A lysine on a helix, its positive charge right beside a glutamate's negative one, marks the site where this antibody Fv meets its target, an HTH marR-type domain-containing protein. Nothing here is measured: all structures and binding effects are computed predictions.

Target sequence: MVANKADQALVDRWRDILALHARTQCELDRALHRHGLCASDFEVLDVLSGDSCAYRVQEISERVHLSQSALSRLIARLEKDALVERAMCPEDRRGVRVALTEKGRALHGEVLPVQRAVLTRMLEGELSPR

Starting binder: VH: QVQLQESGPGLVKPSETLSLTCTVSGFSISKYSIHWVRQAPGKGLEWLGVIWSDRDTKYNTPFTSRLTISVDTSKNQFSLKLSSVTAADTAVYYCARLDSIKEPHWGQGTLVTVSS VL: EIVLTQSPDFQSVTPKEKVTITCRASQSVIKSLHWYQQKPDQSPKLLIKHASTLVSGIPSRFSGSGSGTDFTLTINSLEAEDAATYYCQQYGDLPYTFGQGTKLEIK

Computed backbone of the complex, before any changes:
């Protein structure tokens, strides 16, 4: 009986996390749609807005939690929309990396407060441990 | 060698349209965005707008109704048109690549005076 | 629109002194901020990119620091040739905006 209660509480907690994620992704996609972005597109733009001039695909993948194949398709779409590009940094001429274009950086800046407002609304208090 | 050179009339009458050309060389215009920035005499720098590498445009809010930025790829030329000018539009006008990753460059600037 | 406020507006300085210019943004620009030097009748010249990266060919006496809303340009030992007007510029959101400028003169 005790093992069944503990198992049920663990499963319920897991399902609560899944539900919150699904609702949050839905609200993100809705809010970002007018900007031509889905939630995952913005996550990639947000990573690329960091301190480095460009990022290797593996560095992006580790931060956005997408498979490499899904990420590769997403990067290709963003590149077609002129939001990202393949780049070689002046300091590292080996290997090809992904960077924001100026257009991509401008769109990220426009959308950032919208995305953060959704996260604040959906996640306020929800991530506190018990 | 990357070069940007602004050209156009130095004097424009009030209510007319200011028209400038930025001729570029030394880089592929399909890969770079071009910005227009102006500076009134003795004043600071004011961003006017940009044409992105995919030819989409964005304008600073006060200029949305008066400003047009365009490109002629066959001539390696960018153009700025500002309609209904007043004395407040007197400034040095610059075209520029502003992306620090791709080696930013400014043109030399051209003074436009709006006067009767 | 993100407003950049520089301090001071003007400073008259003695050669070899350390000079500090600040730029405060009305909203976070993360590290999307440049510093320019402009001399009379010249185009702006980029000194520091991305808040803290010294541009190739710029003397090492120039440095930049900061992130978010508060940024600093430092000239550690002022040279006579550094007399100019200095601007910060943000590129984190459109419209791109510039600070009002800081004019440095030599005593």
């Amino acid at each position: 009986m005790v093992a069944n209660k503990a198992d049920q509480a663990l499963v319920d907690r897991w399902r609560d996390i899944l539900a919150l994620h699904a609702r949050t992704q839905c609200e993100l996609d809705r809010a970002l749609h007018r900007h031509g972005l889905c939630a995952s597109d913005f996550e990639v733009l947000d990573v690329l807005s960091g301190d480095s001039c460009a990022y290797r695909v593996q560095e992006i993948s580790e931060r956005v939690h997408l498979s490499q194949s899904a990420l590769s398709r997403l990067i290709a779409r963003l590149e077609k929309d002129a939001l990202v590009e393949r780049a070689m940094c002046p300091e590292d001429r080996r290997g090809v990396r992904v960077a924001l274009t100026e257009k991509g950086r401008a769109l990220h800046g426009e959308v950032l407060p919208v995305q953060r407002a959704v996260l604040t609304r959906m996640l306020e208090g929800e991530l506190s441990p018990r | 060698q990357v070069q940007l050179q602004e050209s156009g009339p130095g004097l424009v009458k009030p209510s007319e349209t200011l028209s400038l050309t930025c001729t570029v060389s030394g880089f592929s215009i399909s890969k770079y965005s071009i910005h227009w920035v102006r500076q009134a005499p003795g004043k600071g720098l004011e961003w006017l707008g940009v044409i992105w590498s995919d030819r989409d445009t964005k304008y600073n809010t006060p200029f949305t109704s008066r400003l047009t930025i365009s490109v002629d790829t066959s001539k390696n030329q960018f153009s700025l048109k500002l309609s209904s000018v007043t004395a407040a539009d007197t400034a040095v006008y610059y075209c520029a690549r502003l992306d620090s990753i791709k080696e930013p460059h400014w043109g030399q600037g051209t003074l436009v005076t709006v006067s009767s | 629109e993100i407003v950049l406020t520089q301090s001071p507006d003007f400073q008259s300085v003695t050669p070899k002194e350390k000079v500090t210019i600040t730029c405060r943004a009305s909203q976070s620009v993360i590290k999307s901020l440049h510093w320019y030097q402009q001399k009379p009748d010249q185009s702006p010249k980029l000194l520091i990119k991305h808040a803290s990266t010294l541009v190739s060919g710029i003397p090492s006496r120039f440095s930049g620091s900061g992130s978010g809303t508060d940024f600093t340009l430092t000239i550690n030992s002022l040279e006579a040739e550094d007399a100019a007007t200095y601007y910060c510029q943000q590129y984190g959101d459109l419209p791109y905006t510039f600070g009002q400028g800081t004019k440095l003169e030599i005593k």

Binder residues carry H: for the heavy chain or L: for the light, while target residues have no prefix. Numbering is sequential along each chain.

At the start, that lysine, Lys103, forms salt bridges with H:Asp54 and H:Asp56. Its neighbour Glu102 hydrogen-bonds with H:His35, and H:Trp52 rests against both target residues. CDR-L3 follows the helix from Arg105 to Glu110. Each round compares one mutation with the baseline, the best design so far.

The bottom line on round 1, L:p.Asp93Glu, is essentially unchanged predicted binding. In CDR-L3, the aspartate lies against Gly109 and hydrogen-bonds to the Glu110 backbone. The longer glutamate keeps only the Gly109 contact, suggesting that the hydrogen bond contributes little. The baseline stays.

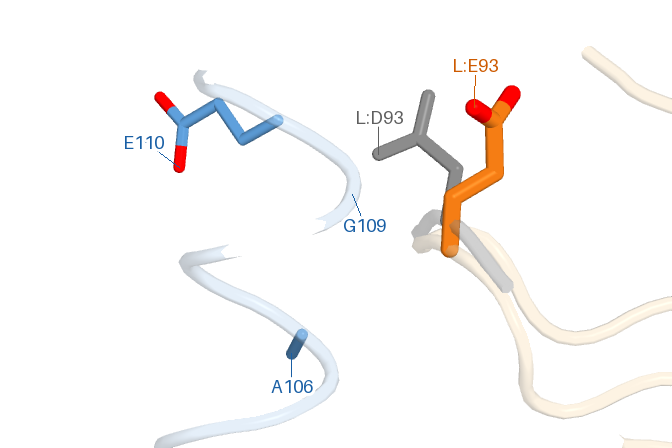
L:p.Asp93Glu, with the old side chain gray, the new one orange, and target residues Ala106, Gly109 and Glu110 blue. Here and below, any dashes link polar atoms that lie close in one sampled model; a bond that most other predictions lack is treated as absent in the text.

In round 2, the binder bearing H:p.Trp52Phe is predicted to engage the target less tightly than the baseline does. The CDR-H2 tryptophan spans Glu102, Lys103 and Ala106, whereas the variant cannot be placed reliably. Phenylalanine offers less surface and no polar group, and either might matter. Tryptophan remains.

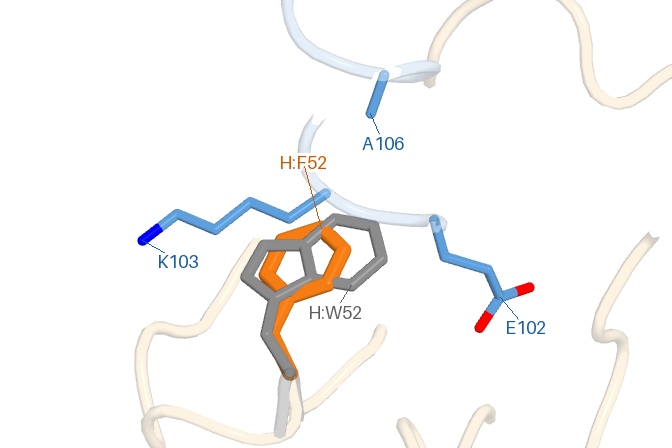
H:p.Trp52Phe beside target residues Glu102, Lys103 and Ala106.

Introducing L:p.Ser32Asn in round 3 raises the computed affinity. The CDR-L1 serine only grazes Arg105, while asparagine lies against it and forms a hydrogen bond. The longer amide plausibly brings an acceptor within reach of the arginine. This variant becomes the baseline.

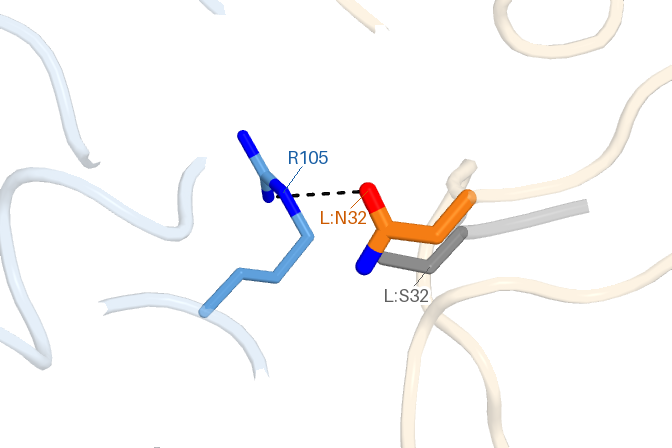
L:p.Ser32Asn with the target's Arg105.

Where H:p.Asp56Lys is made, in round 4, predicted affinity falls steeply. The CDR-H2 aspartate pairs with Lys103, and no dependable pose emerges for its replacement. Reversing the charge probably turns an attraction into a repulsion between two lysines. The mutation is dropped.

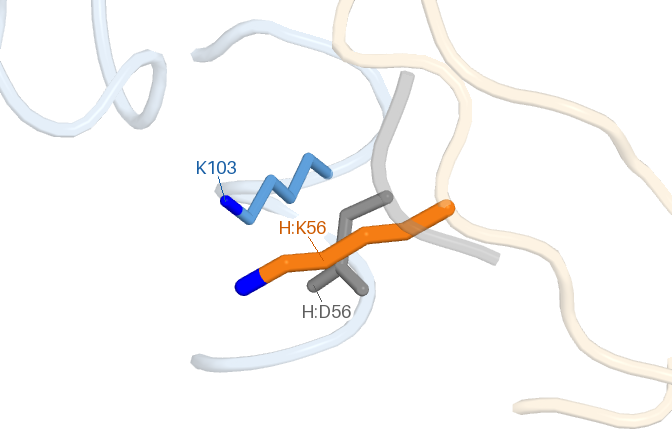
H:p.Asp56Lys with the target's Lys103.

For H:p.Asp99Arg, in round 5, the bottom line is much poorer predicted binding. The CDR-H3 aspartate sits near two like charges, Glu85 and Glu102, so a positive residue looks attractive on paper. Yet it also nestles against Glu102 and makes a backbone hydrogen bond to it. Arginine's bulk may disrupt that fit, though the variant's pose is too uncertain to tell. Aspartate stays.

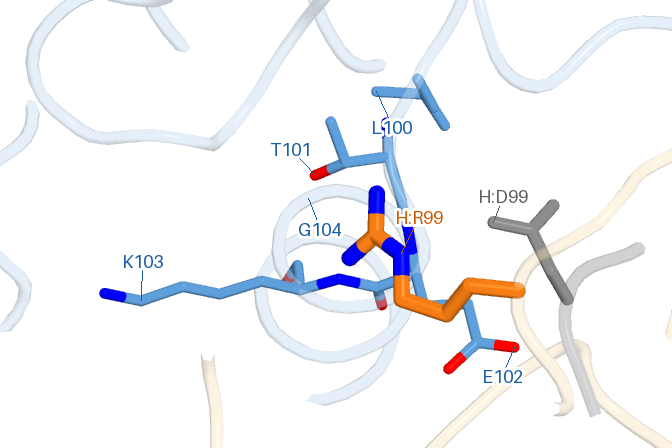
H:p.Asp99Arg laid onto the earlier design's pose, with target residues Leu100 through Gly104.

The binder bearing H:p.Trp52Tyr, in round 6, is expected to hold the target about as tightly as the baseline does. Tyrosine keeps the contacts with Glu102 and Lys103 but loses Ala106. Meanwhile H:Asp56 settles against Lys103, and H:Asp99 is no longer close to Glu85. Given the phenylalanine result, this position may prefer an aromatic ring with a polar group. The baseline keeps tryptophan.

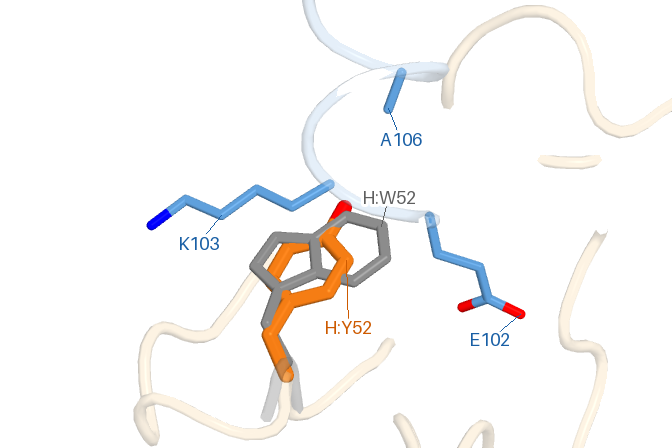
H:p.Trp52Tyr beside target residues Glu102, Lys103 and Ala106.

Introducing H:p.Lys58Tyr in round 7 sharply lowers the modelled affinity. This CDR-H2 lysine has no persistent target contact in the baseline, and the variant gives no trustworthy pose, so the contacts do not explain the loss. Lysine is retained.

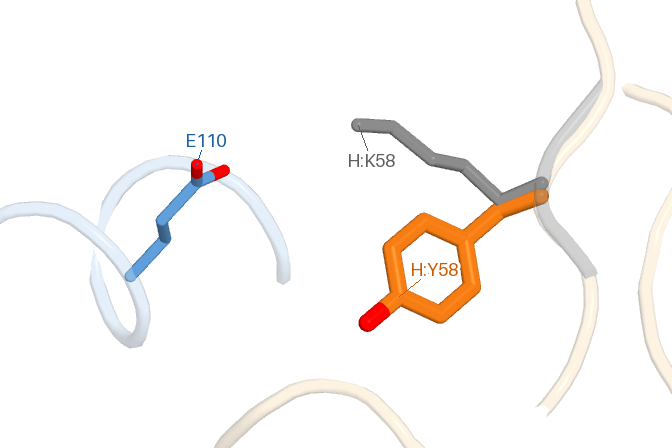
H:p.Lys58Tyr laid onto the earlier design's pose, with the target's Glu110.

With H:p.Ser33Lys, in round 8, predicted affinity drops. The CDR-H1 serine just brushes Glu102. Lysine could in principle pair with that glutamate, but the variant has no convincing bound arrangement, perhaps because a long side chain lacks room here. Serine stays.

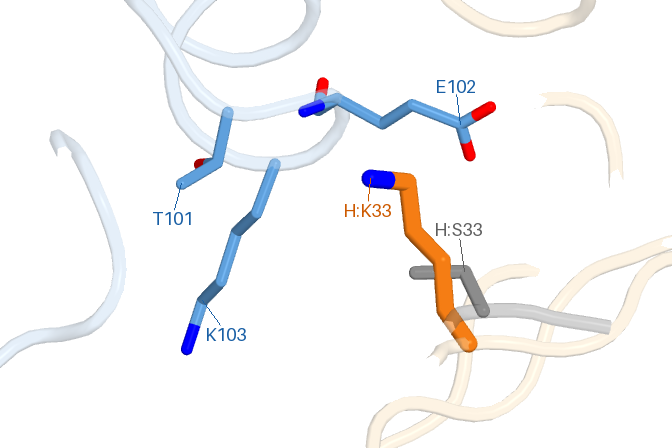
H:p.Ser33Lys laid onto the earlier design's pose, with target residues Thr101, Glu102 and Lys103.

The verdict on round 9, L:p.Asp93Gly, is improved predicted binding. Aspartate leans on Gly109, whereas glycine makes no lasting contact. Elsewhere, L:Asn32 loses its hold on Arg105, and the like-charge approach of H:Asp99 to Glu85 disappears. These contacts do not readily explain a gain, but glycine's small size and flexibility may help the loop fit along the helix. The mutation joins L:Asn32 in the baseline.

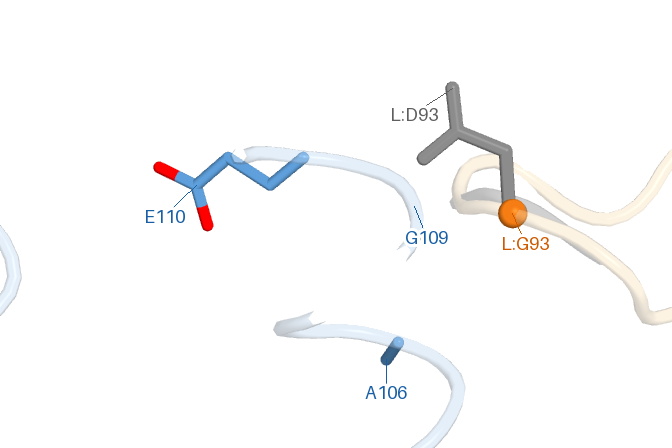
L:p.Asp93Gly beside target residues Ala106, Gly109 and Glu110.

In round 10, the binder bearing H:p.Ser33His is predicted to engage the target less tightly than the baseline does. By now the serine hydrogen-bonds to Glu102, and histidine replaces that bond with simple packing. Together with the lysine result, this suggests a position suited to a small polar side chain. The baseline stands.

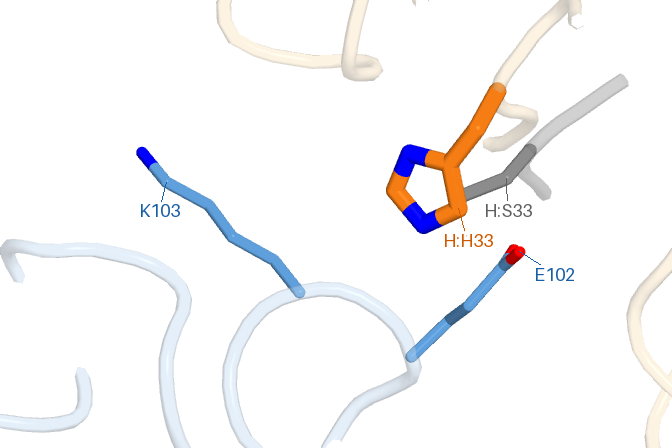
H:p.Ser33His with target residues Glu102 and Lys103.

Introducing H:p.Lys102Arg in round 11 leaves the computed affinity about level. The CDR-H3 lysine forms a salt bridge with Glu85. Arginine keeps the charge but finds no steady partner, and H:Asp99 stops packing against the target's Glu102. The bridge appears dispensable, as salt bridges can be when water competes for both charges. Lysine remains.

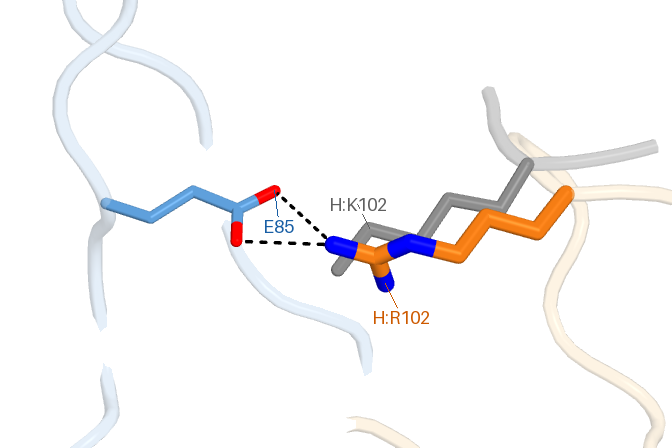
H:p.Lys102Arg with the target's Glu85.

Where L:p.Leu94Ser is made, in round 12, predicted affinity climbs. The CDR-L3 leucine simply rests on Ala106. Serine keeps that contact, hydrogen-bonds to the Ala106 backbone through both its own backbone and its side chain, and also bonds to Glu110. In addition, L:Gln27 gains a hydrogen bond to the Gly109 backbone and a contact with Pro113. A small hydroxyl side chain seems to let the loop approach polar groups that leucine's side chain cannot satisfy. The mutation is carried forward.

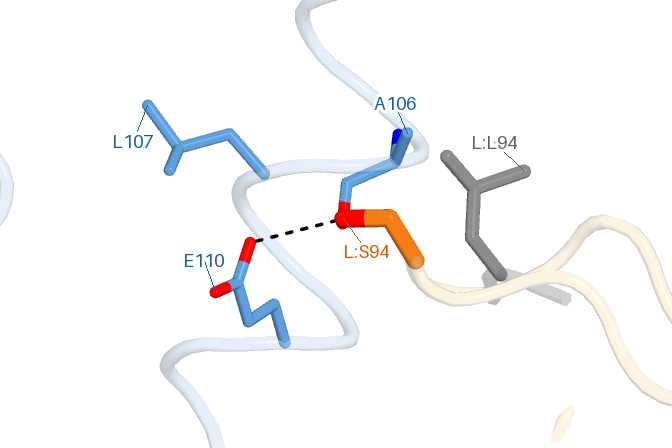
L:p.Leu94Ser beside target residues Ala106, Leu107 and Glu110.

The bottom line on H:p.Asp54Trp, in round 13, is far poorer predicted binding. The CDR-H2 aspartate touches Ala82 and pairs with Lys103. Tryptophan instead lies against Lys103 and Ala106, and the pose shifts, taking H:Trp52 and H:Asp56 off Lys103. New light-chain contacts with Asp51, Ser52 and Arg105 apparently cannot make up for losing both salt bridges to that lysine. Aspartate is kept.

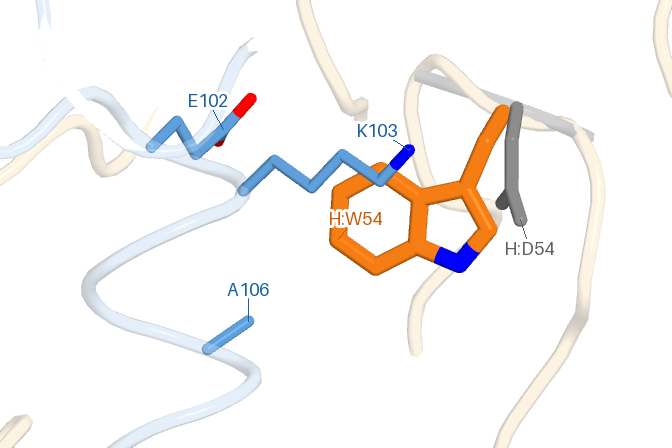
H:p.Asp54Trp with the old binder laid onto the new pose, showing target residues Glu102, Lys103 and Ala106.

The binder bearing L:p.Ser94Trp, in round 14, is expected to hold the target far less tightly than the baseline does. Serine hydrogen-bonds with Ala106 and Glu110, while the variant cannot be positioned with confidence. Tryptophan removes the hydroxyl and probably crowds the helix, consistent with leucine also ranking below serine. The mutation is discarded.

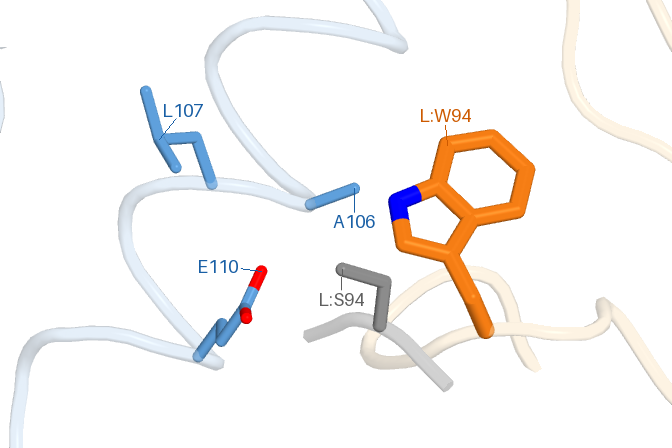
L:p.Ser94Trp beside target residues Ala106, Leu107 and Glu110.

Introducing L:p.Gly93Tyr in round 15 greatly lowers the predicted affinity. Glycine skims Arg105, Ala106, Gly109 and Glu110. Tyrosine presses on Gly109, and L:Asn32 regains its hydrogen bond to Arg105, but L:Gln27 loses Gly109 and Pro113, and L:Ile30 loses Ser49. The ring may prop part of CDR-L1 away from the target. Glycine stays.

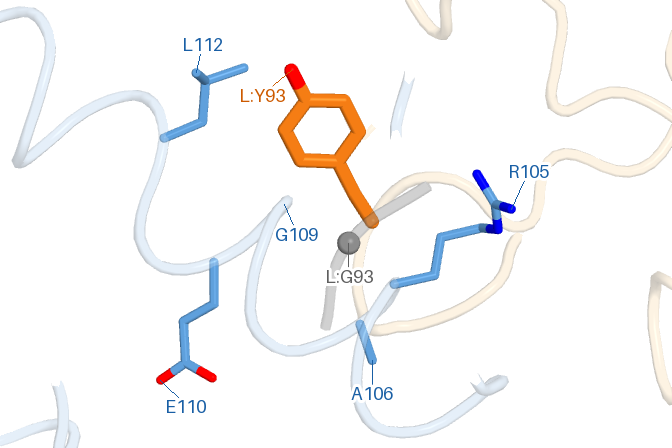
L:p.Gly93Tyr with target residues Arg105, Ala106, Gly109, Glu110 and Leu112.

The best design of the series combines L:p.Ser32Asn, L:p.Asp93Gly and L:p.Leu94Ser. Its predicted binding is far better than the starting design's, and its interface is modelled with moderate confidence.

Final binder: VH: QVQLQESGPGLVKPSETLSLTCTVSGFSISKYSIHWVRQAPGKGLEWLGVIWSDRDTKYNTPFTSRLTISVDTSKNQFSLKLSSVTAADTAVYYCARLDSIKEPHWGQGTLVTVSS VL: EIVLTQSPDFQSVTPKEKVTITCRASQSVIKNLHWYQQKPDQSPKLLIKHASTLVSGIPSRFSGSGSGTDFTLTINSLEAEDAATYYCQQYGGSPYTFGQGTKLEIK

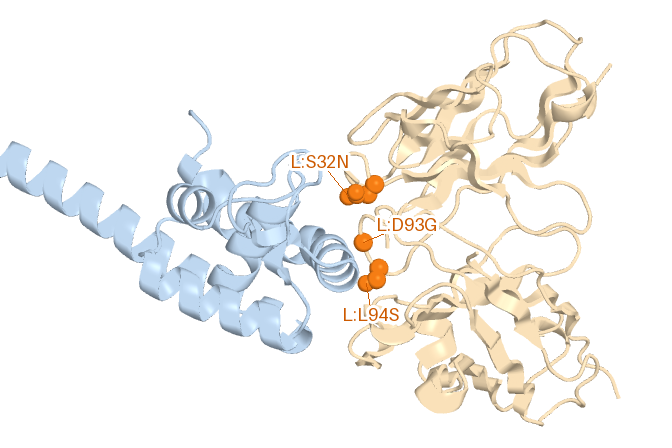
The final complex, with the target pale blue, the binder pale orange, and side chains that differ from the start as orange spheres.

The predictions favor a binder that meets Lys103 with two acidic side chains, H:Asp54 and H:Asp56, and covers it and Glu102 with tryptophan or tyrosine at H:52. Glu102 takes hydrogen bonds from H:His35 and the small H:Ser33, while H:Asp99 fares much better than arginine despite the like charge. H:Lys58 is worth keeping, and its salt bridge to Glu110 in the final model may be why.

On the light chain, the predictions favor an amide at L:32 beside Arg105, which L:Tyr91 also contacts, glycine at L:93, and a small hydroxyl at L:94 for Ala106 and Glu110. They argue against bulk at H:33, L:93 and L:94, against removing either acidic partner of Lys103, and against adding a positive charge merely because a target glutamate is near.